The target was a DUF2958 domain-containing protein from Nitrososphaerota.

Target sequence: MENIPKLYETEQTKAQDKIIYQKYEISAIGFYWLIAELDRKTNTAFGYANLHDDFNAEWGYISIEELLDNGAQLVQDWKPCKFNEAMNMIKENKA

Starting minibinder: SSEEEEEERDKKSMAKLFKAYAIYLKNGKNLEESAKIVKKLLSKEEVEAILKFIDKKLKEFEEKKSSPSGLEKAYKEMKKFMKRVLEELQ

Modelled complex:
């Protein structure tokens, strides 16, 4: 299993510099979640949610179980990278 | 069991919902034009089942309080769209 920071462990790191360890998506409708922190006991994450709406995208606490219950899938072969790098990759794939 | 039957029905409704919503998104969230397309792809009974599924999800979100995953807001928008599809079918 990956050593993903626990909740609040990256609080002192600016958003653009947080490492994204997991991406969940509902690819058919362009929904995705970028995960920076994870509490494995509660399966609660801190991450960035963008549901085909860049204007309303936001950071927050996310239930992984809720994502899975609603058809999100963990992106296979995701390589941890900074949030700004992840956003650049996502913008390039939209092009 | 009836629980397994409901779960399978919900999975089918969710898949149909996401296909319909993808059309809505591709058409720039134009309710009228998107609903006219989707009404050709789904029966009235399928749209009614989708709306029941959405209402079930929205009730679940109310009971456990909204989270910033964004899903509750998305289902509310999907409901608005699917209600317009139902109007086009009537």
């Amino acid at each position: 299993m990956e050593n993903i920071p626990k909740l609040y462990e990256t609080e002192q790191t600016k958003a653009q510099d947080k490492i994204i360890y997991q991406k969940y998506e509902i690819s058919a409708i362009g929904f995705y979640w970028l995960i920076a922190e994870l509490d494995r006991k509660t399966n609660t994450a801190f991450g960035y949610a963008n549901l085909h709406d860049d204007f309303n995208a936001e950071w927050g606490y996310i239930s992984i179980e809720e994502l899975l219950d609603n058809g999100a899938q963990l992106v296979q072969d995701w390589k941890p990278c900074k949030f700004n790098e992840a956003m650049n990759m996502i913008k390039e794939n939209k092009a | 069991s009836s629980e397994e039957e409901e779960e399978e029905r919900d999975k089918k409704s969710m898949a149909k919902l996401f296909k319909a919503y993808a059309i809505y998104l591709k058409n720039g969230k134009n309710l009228e034009e998107s609903a006219k397309i989707v009404k050709k792809l789904l029966s009235k009974e399928e749209v009614e089942a989708i709306l029941k599924f959405i209402d079930k999800k929205l009730k679940e979100f109310e009971e456990k309080k909204s989270s910033p995953s964004g899903l509750e807001k998305a289902y509310k928008e999907m409901k608005k769209f699917m209600k317009r599809v139902l109007e086009e079918l009537q």

All structures and outcomes described here were computed, and none was measured in the laboratory.

## Variant 1: A22Y, L71Y

Binder A22 in helix 1 grazed target A28 and I29, while L71 in helix 4 lay against target F31, W33, E66 and N70. With tyrosine at both positions, predicted affinity was much lower. No reliable binding pose emerged, so crowding by the larger rings remained a conjecture.

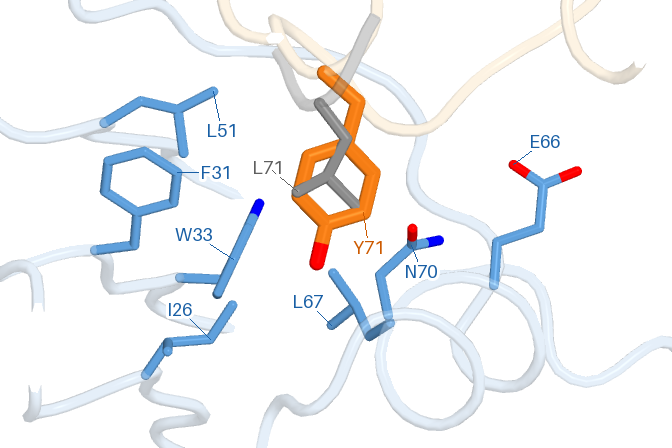
L71Y near target F31, W33 and N70, with the old side chain gray, the new one orange and target residues blue. These views use one predicted model apiece and draw its polar contacts as dashes; the text counts only contacts that most of the models share.

## Variant 2: L25F, F61M, S69D

Binder L25 touched target I29 and H52, F61 in helix 3 rested on target E66, and loop residue S69 hydrogen-bonded to target W33 and E66. The modelled interface deteriorated sharply. F25 traded target I29 for F31, M61 made little contact, and the new aspartate sat close to target E66. Repulsion between the carboxylates probably contributed.

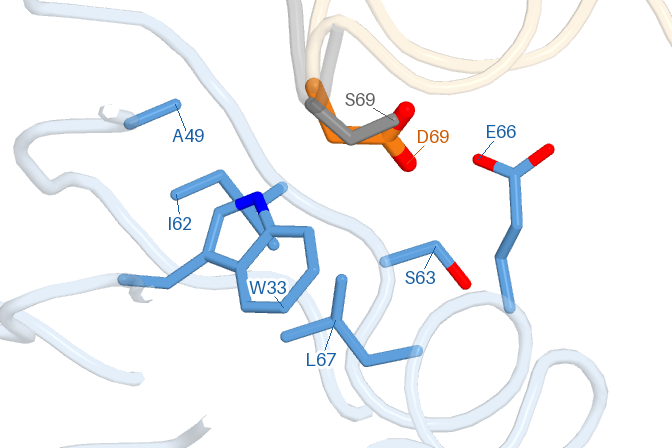
S69D beside target W33, I62, E66 and L67.

## Variant 3: F61T, L71V

Two binder side chains that met target E66 were replaced by smaller, β-branched ones. Predicted affinity was lower. T61 hardly reached E66, and V71 lost the target's F31 and W33 rings, suggesting that the replacements were too short to fill the space.

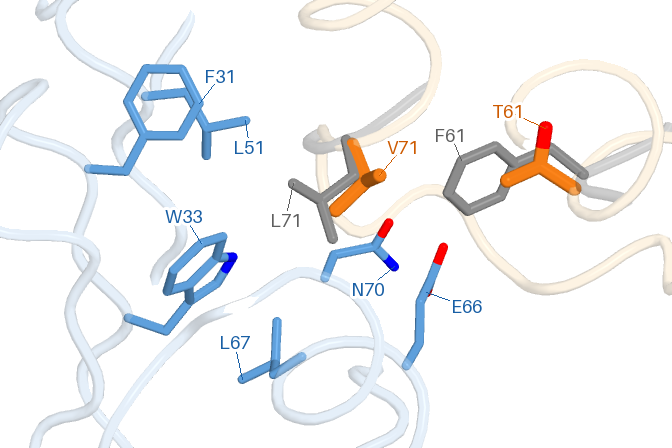
L71V and F61T with target F31, W33, E66 and N70.

## Variant 4: L25K, L71Y

Lysine replaced the binder leucine on target I29 and H52, and tyrosine replaced the one on target F31 and W33. The result was far lower predicted affinity, with no dependable pose. The parallel with variant 1 cast suspicion on Y71, although it was never tested alone.

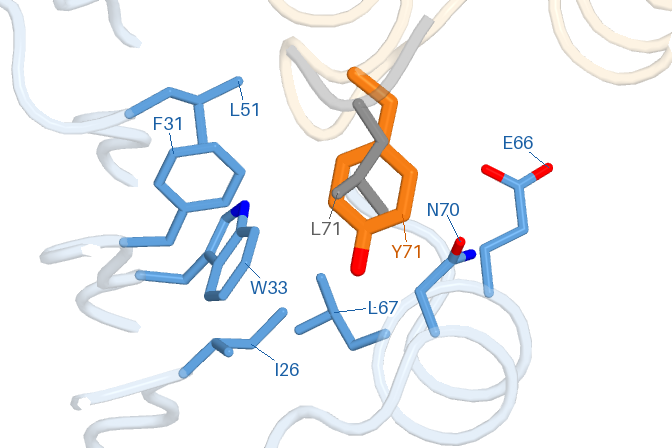
L71Y among target F31, W33, E66 and N70.

## Variant 5: M14R, F18Y

In binder helix 1, M14 contacted target N70 and G71, and F18 covered target I26 and I29. Substituting both left predicted affinity about the same. Y18 kept the isoleucine contacts, and R14 and Y18 hydrogen-bonded to the target backbone at D69 and N70, respectively. Binder Y75 lost its hold on N70, perhaps cancelling these gains.

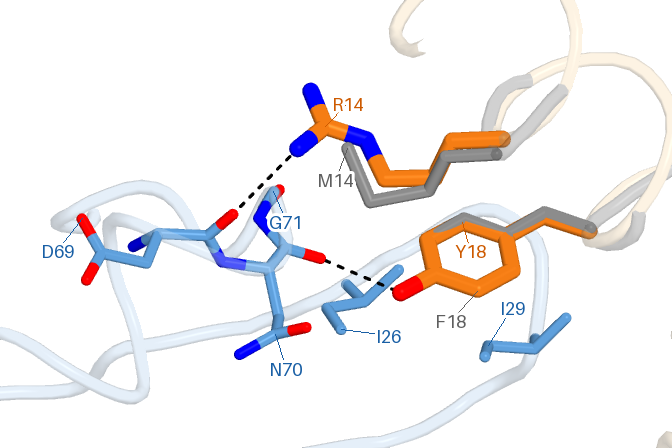
F18Y and M14R with target I26, I29, D69 and N70.

## Variant 6: K64N, G70V, M78Y

Binder K64 and G70 only brushed target E66 and L51, respectively, whereas M78 leaned on target F31. The modelled interface neither improved nor deteriorated appreciably. Y78 retained F31, N64 had no stable partner and V70 scarcely met L51, so the substitutions apparently added little.

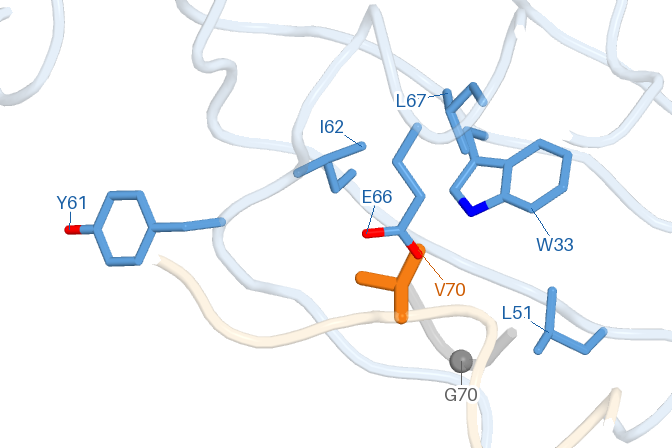
G70V near target W33 and L51.

## Variant 7: F18E, F61M

The binder phenylalanine over target I26 and I29 became glutamate, and the one on target E66 became methionine. Predicted affinity fell steeply. Both new residues made only glancing contact, and binder K57 lost its hydrogen bond to target N70. A carboxylate was probably a poor partner for the nonpolar isoleucines, though M61 may have shared the cost.

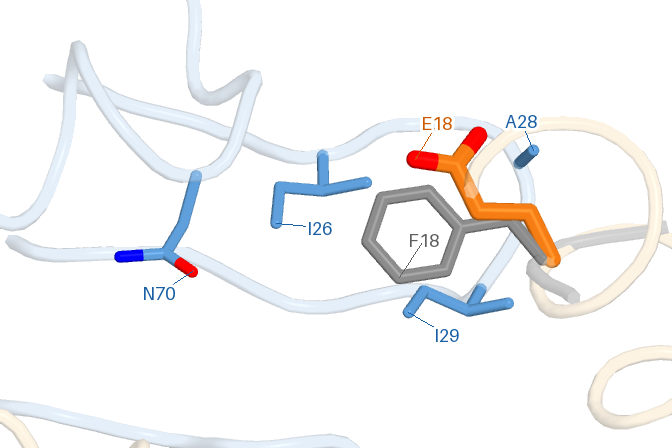
F18E facing target I26, A28 and I29.

## Variant 8: M14R, A22P, L71F

This variant altered binder M14 by target N70 and G71, A22 at the edge of target I29, and L71 on target F31 and W33. The modelled interface deteriorated greatly. R14 bonded to the target's D69 backbone, P22 met I29, and F71 gained target I26 and L67 while losing F31. These contacts did not explain so large a loss; proline, which lacks a backbone NH, may have strained helix 1.

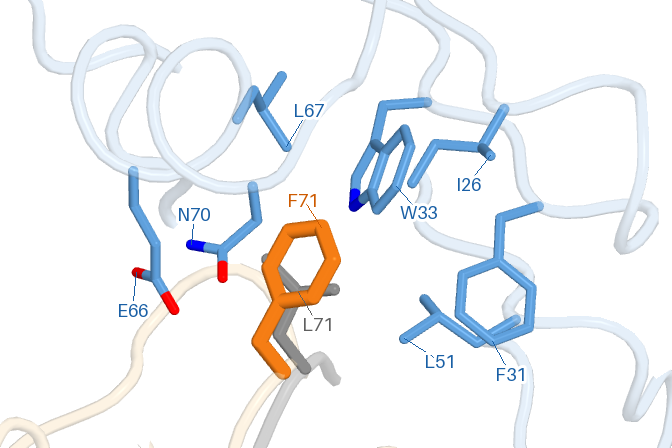
L71F amid target I26, F31, W33 and L67.

## Variant 9: K64R, G70L

Binder K64 in helix 3 and G70 in the following loop, barely within reach of target E66 and L51, became arginine and leucine. Predicted affinity was higher, and this became the best design so far. R64 formed salt bridges with target E66 and D69, and L70 settled against target A49, L51 and E58. Together they apparently outweighed contacts lost by binder S67, P68 and S69.

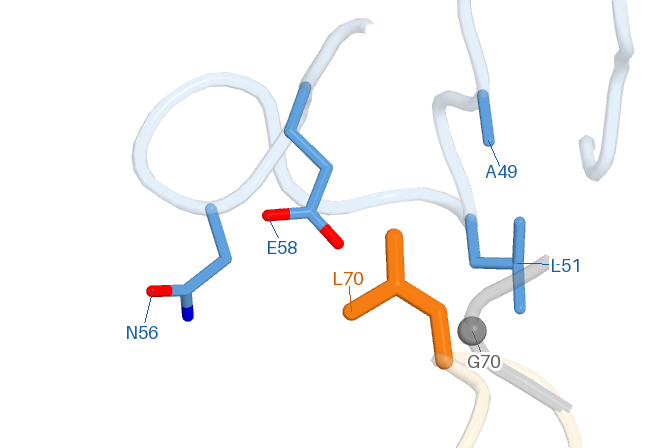
G70L with target A49, L51 and E58.

## Variant 10: F18R, R64N, L70W

The substitutions removed binder F18 from the target's isoleucine pair, R64 from its salt bridges and L70 from the patch around target L51. Predicted affinity dropped far below that of variant 9. The binder could not be placed with confidence, leaving lost charge pairing and disrupted nonpolar packing as possible causes.

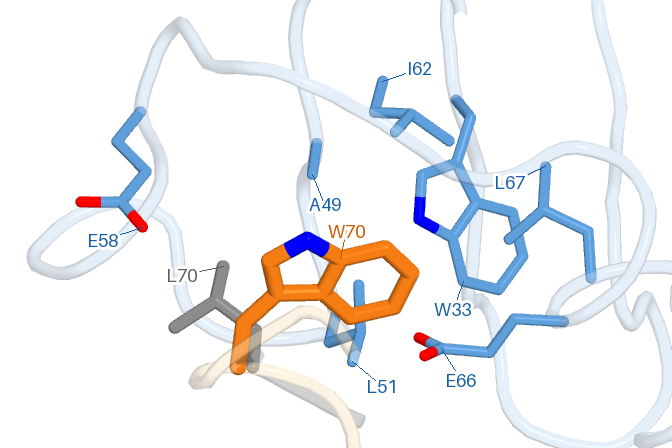
L70W superimposed on the earlier design's pose, near target A49, L51 and E58.

## Variant 11: F18M, Y75F

Binder F18 spanned target I26 and I29, while Y75 in helix 4 both touched and hydrogen-bonded to target N70. With both substituted, the modelled interface deteriorated. M18 retained only I29, and F75 stayed against N70 without the hydrogen bond. A flexible methionine probably covered the isoleucines less well than a ring.

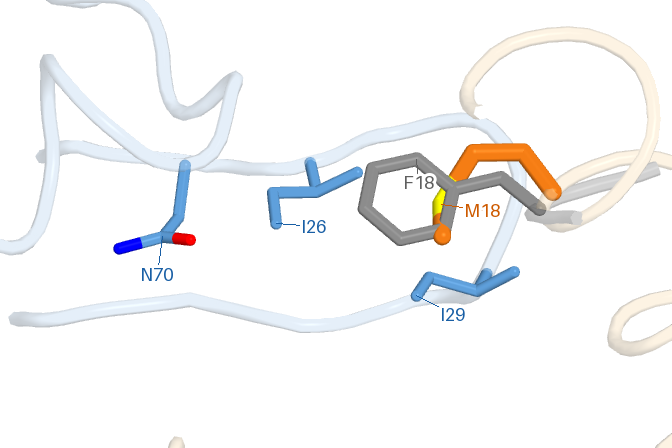
F18M beside target I26 and I29.

## Variant 12: F18Q, K57W, Y75A

Binder K57 and Y75 both hydrogen-bonded to target N70, with K57 also reaching the target's D69 backbone. Replacing them along with F18, the ring on the isoleucines, gave much lower predicted affinity. No trustworthy pose remained, plausibly because polar and nonpolar anchors were removed together.

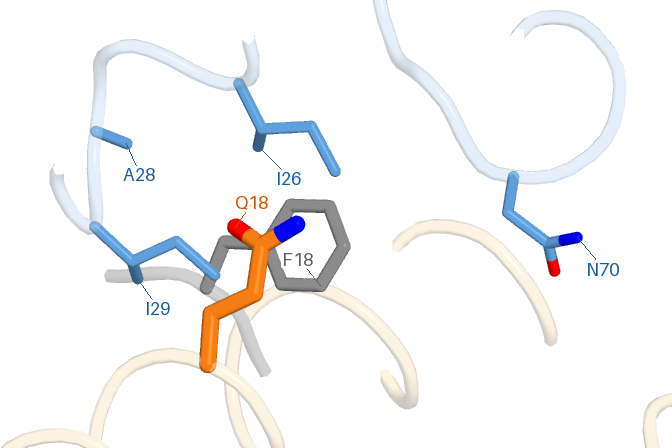
F18Q near target I26, I29 and N70.

## Variant 13: F18Y, Y21F

A hydroxyl was added to binder F18, on target I26 and I29, and removed from binder Y21, on target I29 and F31. Predicted affinity was essentially unchanged. Both rings kept their partners, suggesting that their nonpolar faces mattered most. Y18 again bonded to the backbone of target N70, while binder Y75 lost its packing there.

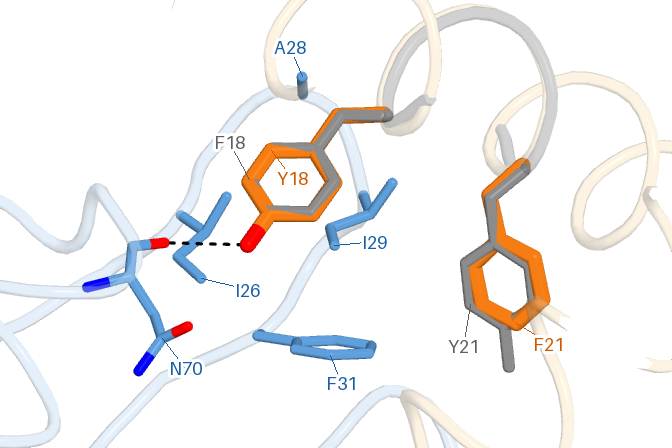
F18Y and Y21F with target I26, I29, F31 and N70.

## Variant 14: L70F, L71I, Y75Q

Binder L70 lay on target A49, L51 and E58, L71 on target F31, L51, E66 and N70, and Y75 on N70. Their substitution made the modelled interface deteriorate markedly. F70 added target I62, but I71 exchanged F31 and L51 for target W33 and L67. Q75 scarcely reached N70, which also lost its bond to binder K57. Looser contact with F31 and N70 was a likely cause.

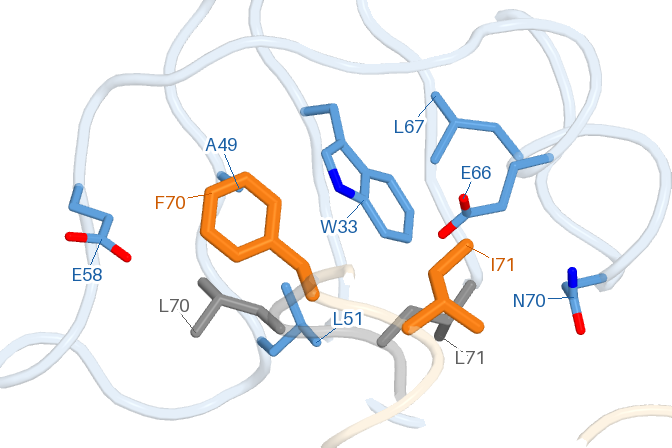
L71I and L70F with target W33, L51, L67 and N70.

## Variant 15: F18W, A22G

Binder F18, on target I26 and I29, was enlarged, and A22, skirting target A28 and I29, lost its methyl group. Predicted affinity declined. W18 kept both isoleucines and G22 remained marginal, so the contacts offered little explanation. Glycine may have destabilized the helix, or the indole may have fitted less well.

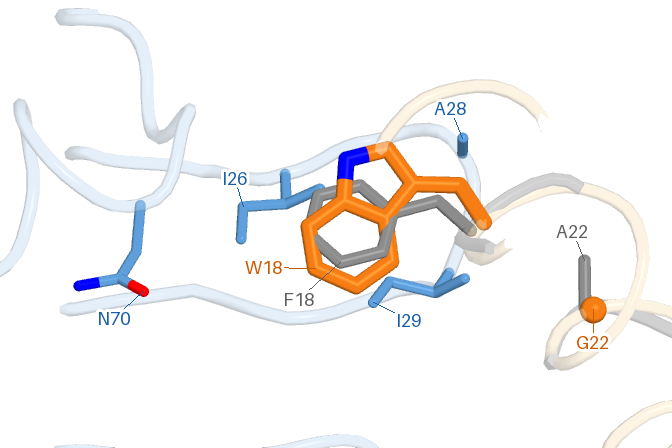
F18W and A22G opposite target I26, A28 and I29.

## Variant 16: P68Q, L70G, Y75F

Binder P68 had no steady partner, L70 occupied the patch around target L51, and Y75 hydrogen-bonded to target N70. The modelled interface improved, and all three substitutions joined R64 in the best design so far.

Q68 lay against target G60 and hydrogen-bonded to the target's Y61 backbone through both its own backbone and its side chain. Binder S67 gained contacts with target I62 and S63, and F75 stayed on N70. G70 gave up the leucine's packing, and R64 lost its bridge to target E66. Replacing proline supplied a backbone NH, and glycine may have let the loop settle, but no substitution was tested separately.

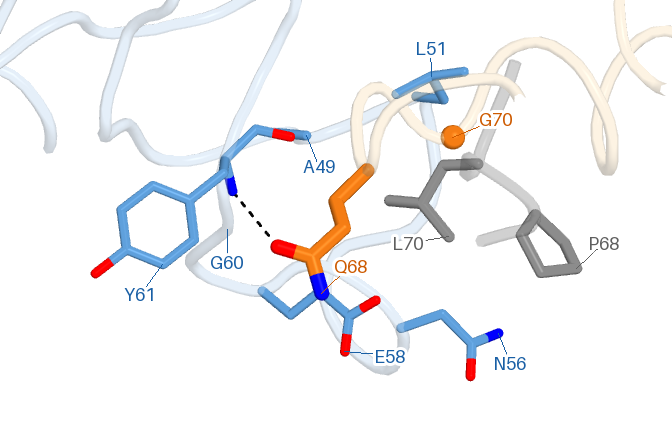
L70G and P68Q with target L51, G60 and Y61.

## Variant 17: L25I, S67G

Binder L25 touched target I29 and H52, while S67 nestled against target I62 and S63 and hydrogen-bonded to S63 and E66. Predicted affinity was lower than for variant 16. I25 kept both partners, but G67 lost the serine's bonds, making the loop substitution the likelier cause.

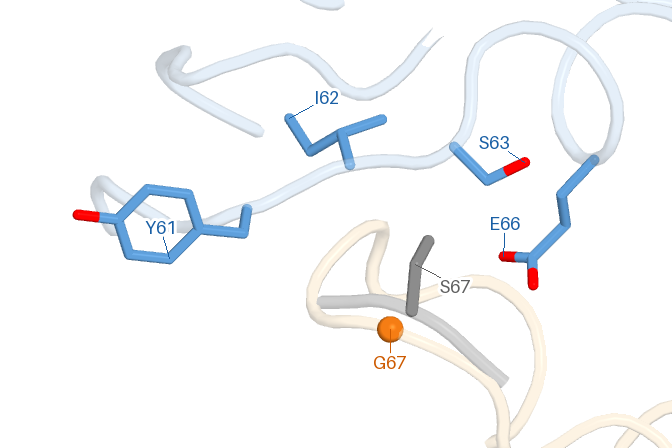
S67G beside target I62, S63 and E66.

## The final design

Variant 16 was the best overall: SSEEEEEERDKKSMAKLFKAYAIYLKNGKNLEESAKIVKKLLSKEEVEAILKFIDKKLKEFEERKSSQSGLEKAFKEMKKFMKRVLEELQ

It differed from the start by K64R, P68Q and Y75F, with position 70 restored to glycine. Its predicted affinity was far higher than the starting design's, and its interface was modelled with confidence.

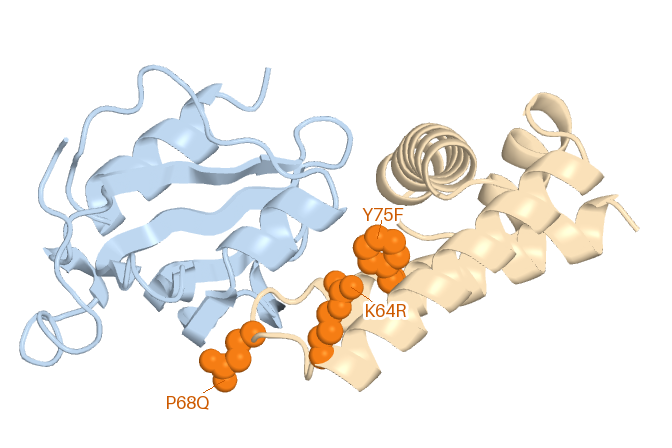
The final complex, with the target pale blue, the binder pale orange and side chains that differ from the start as orange spheres.

The predictions favored a binder that covered the target's nonpolar I26, I29, F31 and W33, using phenylalanine or tyrosine at positions 18 and 21 and leucine at 25 and 71, supported by A74 and M78. Around target E66, D69 and N70, they favored basic side chains at binder positions 57 and 64 and aromatic rings at 61 and 75. In the binder loop, S67, Q68 and S69 supplied hydrogen bonds, notably to the exposed backbone of target Y61 and S63, beside a flexible G70.

Disfavored variants carried charged or nonaromatic residues at binder position 18, proline or glycine at 22, an acid at 69, or any tested replacement for L71. Because substitutions always came in groups, these preferences remained inferences.